Client: My target is a HigA family addiction module antitoxin from Alloalcanivorax: MANVLRAPAHPATSVGVMLEEEFLEPLGITQDGLAKAMGVTSETVKELCSNRRRVTVETATLLAEVLGTTPAFWLNLQRLNDGHGG

The starting nanobody, numbered sequentially rather than by an antibody scheme, is: EVQLVESGGGLVQPGGSLRLSCAASGSGIIDRPYAWYRQAPGKGRELVAGILPNGLTNYADSVKGRFTISRDNAKNTLYLQMNSLRPEDTAVYYCAFIRPDEVTPKPIFYWGQGTLVTVSS

Backbone model:
Amino acid sequence: MANVLRAPAHPATSVGVMLEEEFLEPLGITQDGLAKAMGVTSETVKELCSNRRRVTVETATLLAEVLGTTPAFWLNLQRLNDGHGG
Amino acid sequence: EVQLVESGGGLVQPGGSLRLSCAASGSGIIDRPYAWYRQAPGKGRELVAGILPNGLTNYADSVKGRFTISRDNAKNTLYLQMNSLRPEDTAVYYCAFIRPDEVTPKPIFYWGQGTLVTVSS
């Protein structure tokens, strides 16, 4: 049923929105907590959540390990959002 | 398919303790974030505690110091130890986990049926 639907015309969910609203908020994780778990600075996570920092293979790998995704999850999300200009 | 089965709920007096269990089965359940949520009558579902694949835990302020989330990876079972229970802890408690769909991409939340905890004299 869902497989027959085409993607909507809306912009794809941004990396920052996905990270904050679909992972951090539902799990009760702070940006500082995520930064500590990833071994990166709190500023790095803040910038990811505000879409001021691009996901790299390195940060996608760290996100995947901490949040139980694959690195491709984050890289694919970013690729879809690159179509909105940058 | 994925199944999450909660157990261990019941009636307990204030100050008592309960241990909830959530047995997970199915594909794609390993190395995922898990959480306990609860829903009191007439209220929305709220986060109680979460645990990440690396073991990092977090708690709602209302339960810190009283509740402990843990996981037995060998049994694919999530636990919530609840101590010093209060009447306001009365709720249906749900186990949940997130399995991302990498193609879409989107997170997919899976929920159990819930187990009722009643804290009353």

Where does it sit?

Consultant: On a largely hydrophobic surface of helices and loops. Its framework and CDR2 meet target Pro26 through Ile29, CDR1 reaches target Leu67 and Gly68, and CDR3 covers target Phe23, Phe73 and Leu77. All structures and binding outcomes here are computed, not measured. Each step is compared with the reference, the best design so far.

Client: What does N58R/D101N do to the nanobody?

Consultant: Predicted affinity falls sharply. In the reference, binder Asn58 hydrogen-bonds to the target's Leu27 backbone and rests against Gly28, while binder Asp101 only grazes target Phe73. The variant cannot be placed reliably, so neither mutation can be singled out.

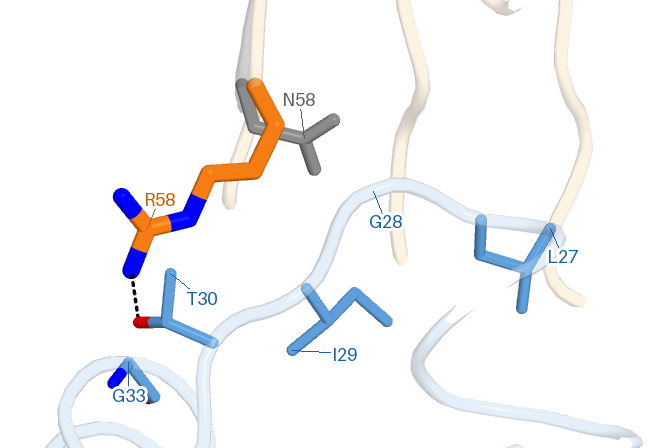
N58R beside target Leu27 and Gly28, with the old side chain gray, the new one orange and target residues blue. These views use one predicted model apiece and draw its polar contacts as dashes; the text counts only contacts that most of the models share.

Client: And Y34D/N58H?

Consultant: This is also expected to reduce affinity greatly, again with no dependable pose. Binder Tyr34 originally just brushes target Leu27. Both steps replace binder Asn58, hinting that larger residues fit poorly there, but neither isolates it.

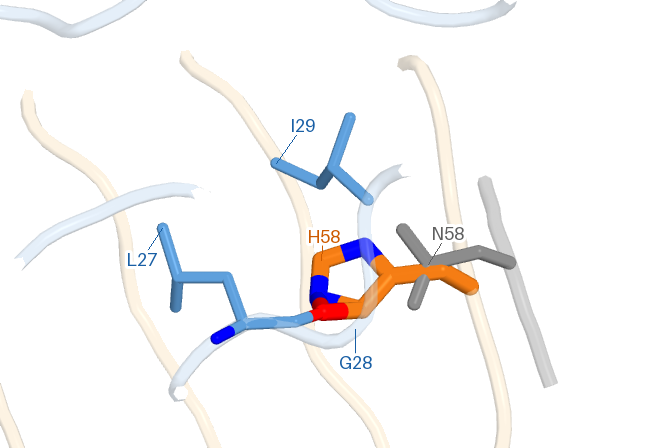
N58H near target Leu27, Gly28 and Ile29.

Client: What about P100H in CDR3?

Consultant: Predicted affinity falls. Binder Pro100 lies against target Phe23, Thr69 and Phe73; histidine keeps only the phenylalanines. Binder Glu102 and Pro107 lose packing too, suggesting that proline's rigid ring organizes the loop.

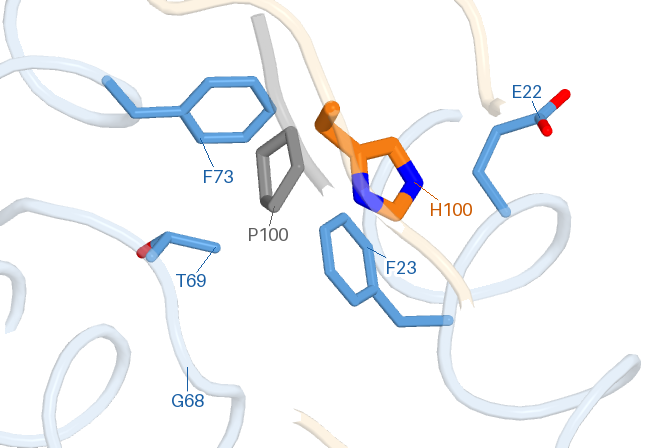
P100H among target Phe23, Thr69 and Phe73.

Client: And P105L in the same loop?

Consultant: It is expected to enhance affinity and becomes the reference. Proline touches target Phe73 and Leu77, and leucine adds target Asn76 and Leu80. The longer hydrophobic side chain probably covers more of that helix face.

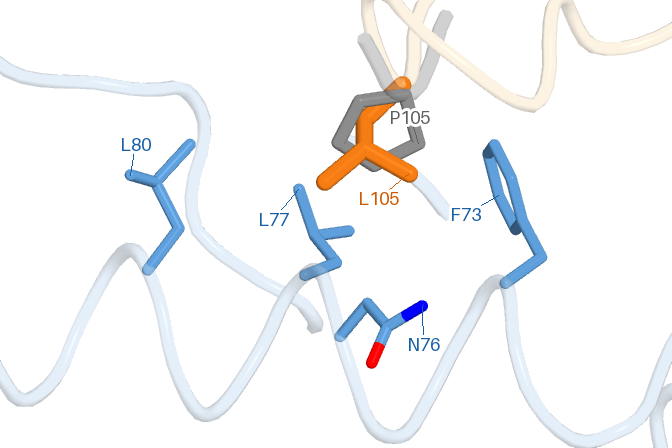
P105L against target Phe73, Asn76, Leu77 and Leu80.

Client: What happens with L105A?

Consultant: Predicted affinity drops steeply. Alanine retains only target Phe73, supporting the idea that this position needs hydrophobic reach. Binder Leu105 stays.

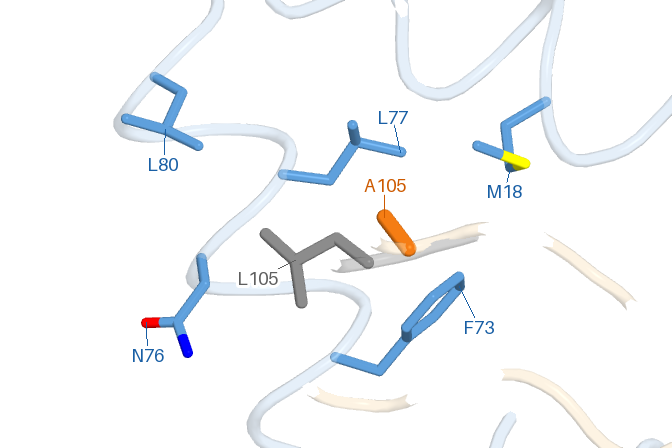
L105A with target Phe73, Asn76, Leu77 and Leu80.

Client: How does P53A/E102G/F109Q fare?

Consultant: It is expected to reduce affinity. In CDR2, Ala53 trades proline's packing against target Val66 and Leu67 for a backbone hydrogen bond with Val66. In CDR3, Gly102 gives up glutamate's hydrogen bond to target Thr70 and its packing there and on Phe73, while Gln109 still meets target Pro26. Binder Asn58 also loses its bond to target Leu27. These losses may outweigh new packing elsewhere.

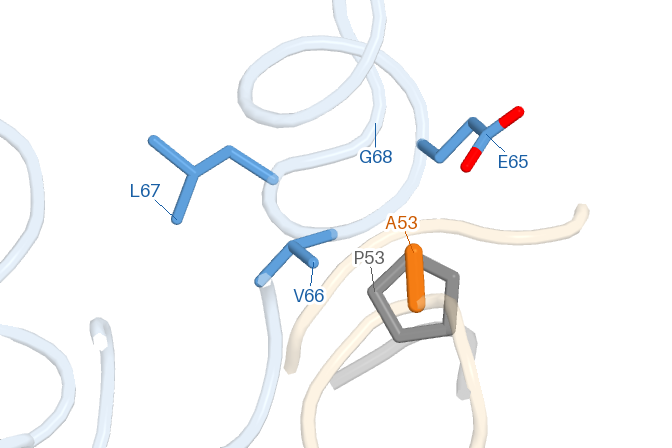
P53A beside target Val66 and Leu67.

Client: What about I98T?

Consultant: Predicted affinity goes down. Ile98 in CDR3 nestles against target Phe23 and Leu27, whereas threonine makes no lasting contact. It is probably too short and polar for that patch.

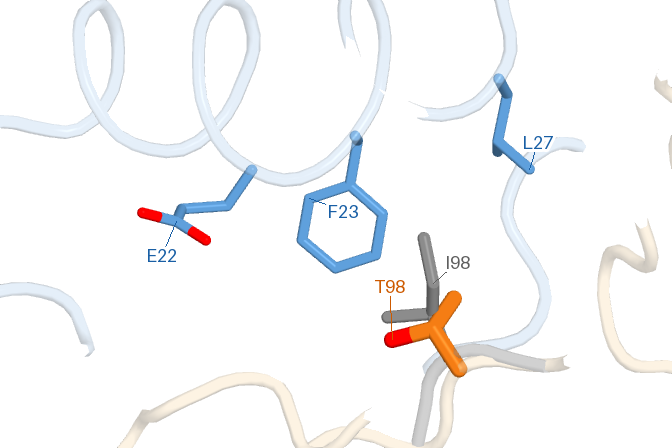
I98T near target Phe23 and Leu27.

Client: And P100H/P107A?

Consultant: A large fall in affinity is predicted, and the pose shifts. The binder's Pro100 had covered target Thr69 and Phe73, and its Pro107 target Met18 and Glu22. Both replacements instead hydrogen-bond with target Glu22, and the histidine leans on target Phe23. Removing both prolines may loosen CDR3.

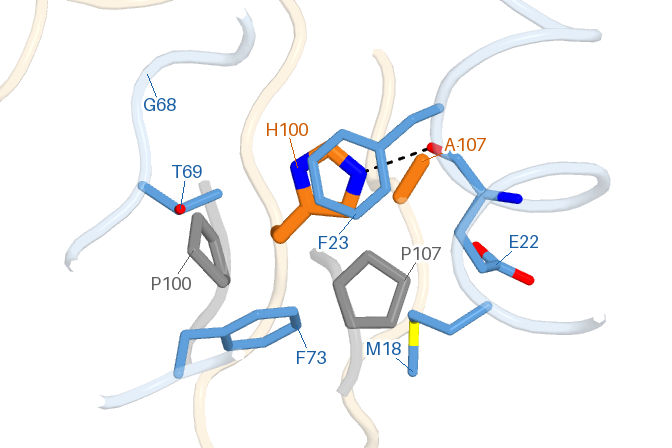
P100H/P107A with target Met18, Glu22, Phe23 and Phe73.

Client: What does L56I/Y110N give?

Consultant: Lower predicted affinity. Ile56 in CDR2 firms up a faint contact with target Ala37, while Asn110 in CDR3 loses tyrosine's glancing touch on target Asn3. Elsewhere, binder Asn58 loses a hydrogen bond and binder Glu102 gains one. These mixed changes don't clearly explain the result.

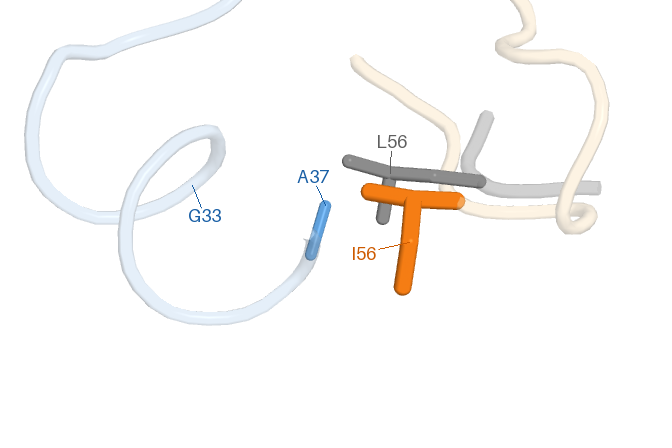
L56I beside target Gly33 and Ala37.

Client: And I98T/F109Q?

Consultant: The pair is expected to reduce affinity. Binder Thr98 only skims target Glu22 instead of covering Phe23 and Leu27, and binder Gln109 loses phenylalanine's contact with target Pro26. Polar replacements seem poorly suited to these nonpolar surfaces.

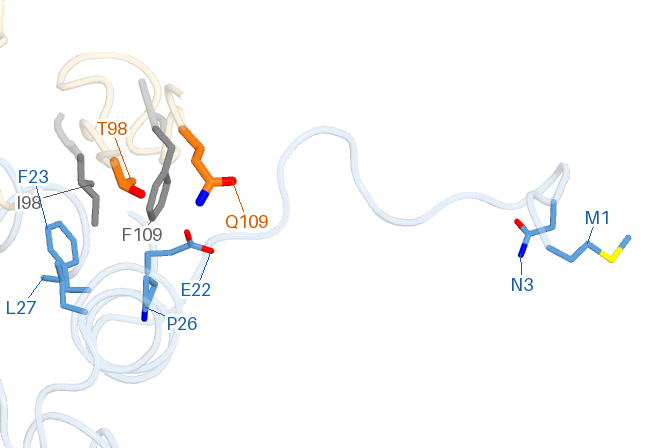
I98T/F109Q with target Glu22, Phe23, Pro26 and Leu27.

Client: What about G50T/P53A/L56Y, all in CDR2?

Consultant: Predicted affinity rises, and all three join P105L in the reference. Where glycine hardly reached the target, binder Thr50 hydrogen-bonds to the target's Leu27 backbone and packs against Leu27 and Ile29. Binder Ala53 bonds to the backbone of target Val66, plausibly through the amide hydrogen that proline lacks. Binder Tyr56 lies across target Gly33, Lys36 and Ala37, a helix that leucine only grazed.

Binder Asn54 also gains a bond to target Ala37's backbone. Binder Asn58 loses its bond to target Leu27, so that bond appears dispensable here. No single mutation can take the credit.

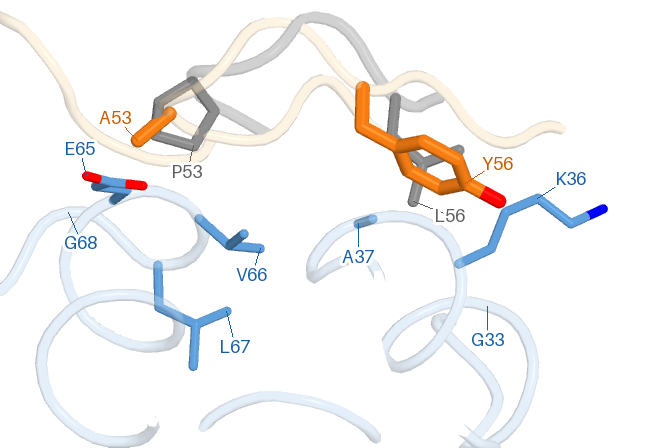
P53A/L56Y with target Gly33, Lys36, Ala37 and Val66.

Client: How does P100H/F109H compare?

Consultant: Predicted affinity falls. Binder His100 swaps target Thr69 for Phe23, and binder His109 lets go of target Pro26. The binder's Glu102, Leu105 and Pro107 each lose some packing, suggesting a disturbance along CDR3.

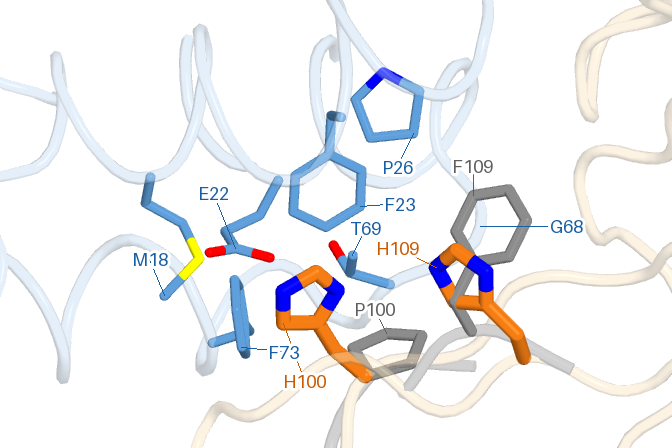
P100H/F109H near target Phe23, Pro26, Thr69 and Phe73.

Client: And T50G/R99S/P100H?

Consultant: This step is expected to reduce affinity. Binder Gly50 forfeits threonine's hydrogen bond and packing around target Leu27, a plausible cost. Binder position 99 has no stable contact either way. Binder His100 keeps proline's partners, though binder Glu102 slips off target Phe73, so the blame may be shared.

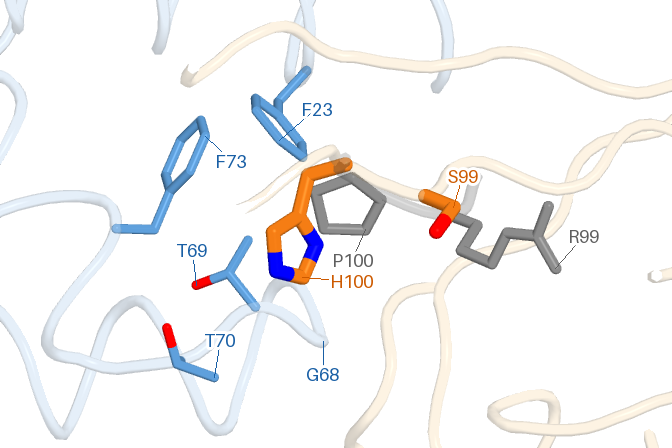
R99S/P100H with target Thr69, Thr70 and Phe73.

Client: What about P100H/K106G/F109H?

Consultant: Affinity is predicted to decline. Binder His100 keeps target Phe73 but exchanges Thr69 for Glu22 and Phe23. Binder position 106 makes only marginal contacts before and after. Binder His109 leaves target Pro26 for a backbone bond with target Leu5, which apparently fails to compensate.

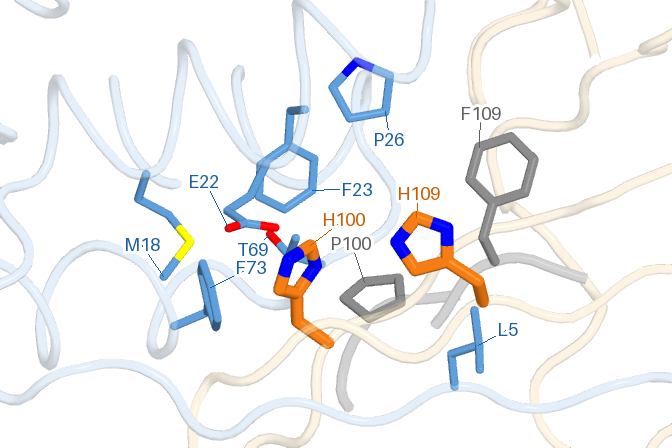
P100H/F109H with target Leu5, Glu22, Pro26 and Phe73.

Client: And D31Y/R32F in CDR1?

Consultant: Together they are expected to enhance affinity, and both enter the reference. Binder Phe32 packs against target Gly68, replacing arginine's hydrogen bond to that backbone; glycine leaves room for a flat ring to approach. Binder Tyr31 loses aspartate's faint contact there, and binder Pro100 regains target Phe23. Better packing may contribute, but the mutations' effects cannot be separated.

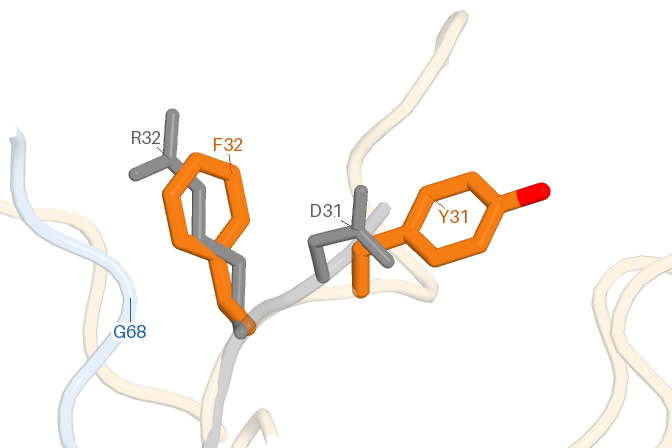
D31Y/R32F beside target Gly68.

Client: What does T50N/N54K do?

Consultant: Predicted affinity falls sharply. Binder Asn50 keeps the bond to target Leu27 but loses threonine's packing. Binder Lys54 forms a salt bridge with target Glu65, yet sacrifices asparagine's bonds to the target's Ala37 and Glu65 backbones and its contact with Val66. Binder Asn58 also loses its hold on target Gly28 and Ile29. A charge pair seems a poor substitute for this close-fitting network.

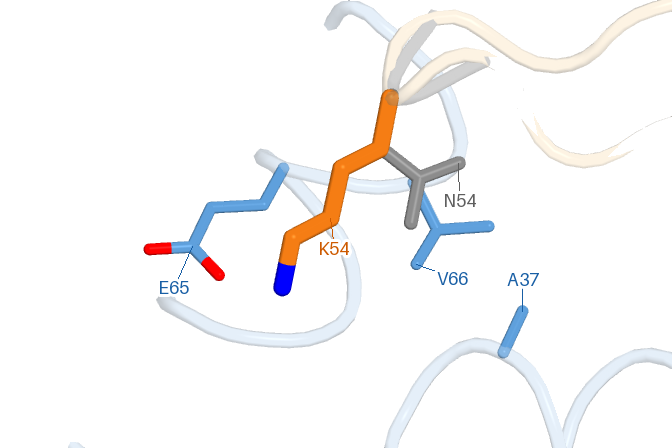
N54K near target Ala37, Glu65 and Val66.

Client: Which design comes out best overall?

Consultant: The one carrying D31Y/R32F/G50T/P53A/L56Y/P105L, with predicted affinity far above the start: EVQLVESGGGLVQPGGSLRLSCAASGSGIIYFPYAWYRQAPGKGRELVATILANGYTNYADSVKGRFTISRDNAKNTLYLQMNSLRPEDTAVYYCAFIRPDEVTLKPIFYWGQGTLVTVSS

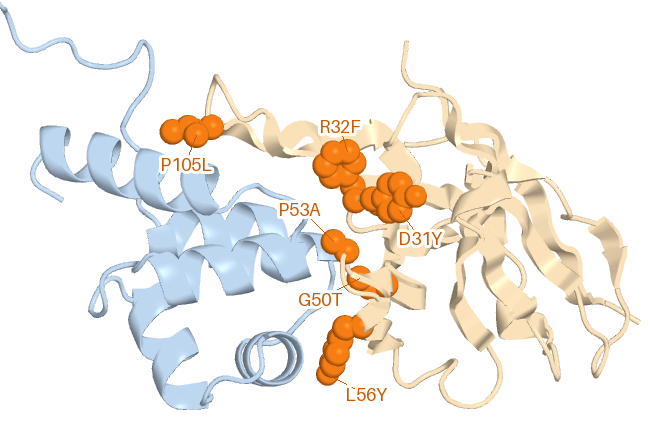
The final complex, with the target pale blue, the binder pale orange and side chains that differ from the start as orange spheres.

Client: So what does this target want from a binder?

Consultant: The predictions favor hydrophobic coverage from CDR3: Ile98 on target Phe23 and Leu27, Pro100 on target Phe73, and Leu105 reaching along the helix around target Leu77. Single mutations support those choices. Combined steps also point to keeping binder Glu102 for hydrogen bonding to target Thr70, and binder Pro107 and Phe109 for packing.

In CDR2, they favor compact residues that bond to the target's backbone, namely Thr50, Ala53, Asn54 and Asn58, alongside aromatic Tyr56. In CDR1, they favor Tyr31 with Phe32. These preferences rest on grouped mutations.

They argue against histidine at binder position 100, shrinking 98 or 105, polar replacements at 109, and long, charged side chains at 54 or 58, with the evidence at 109, 54 and 58 less direct.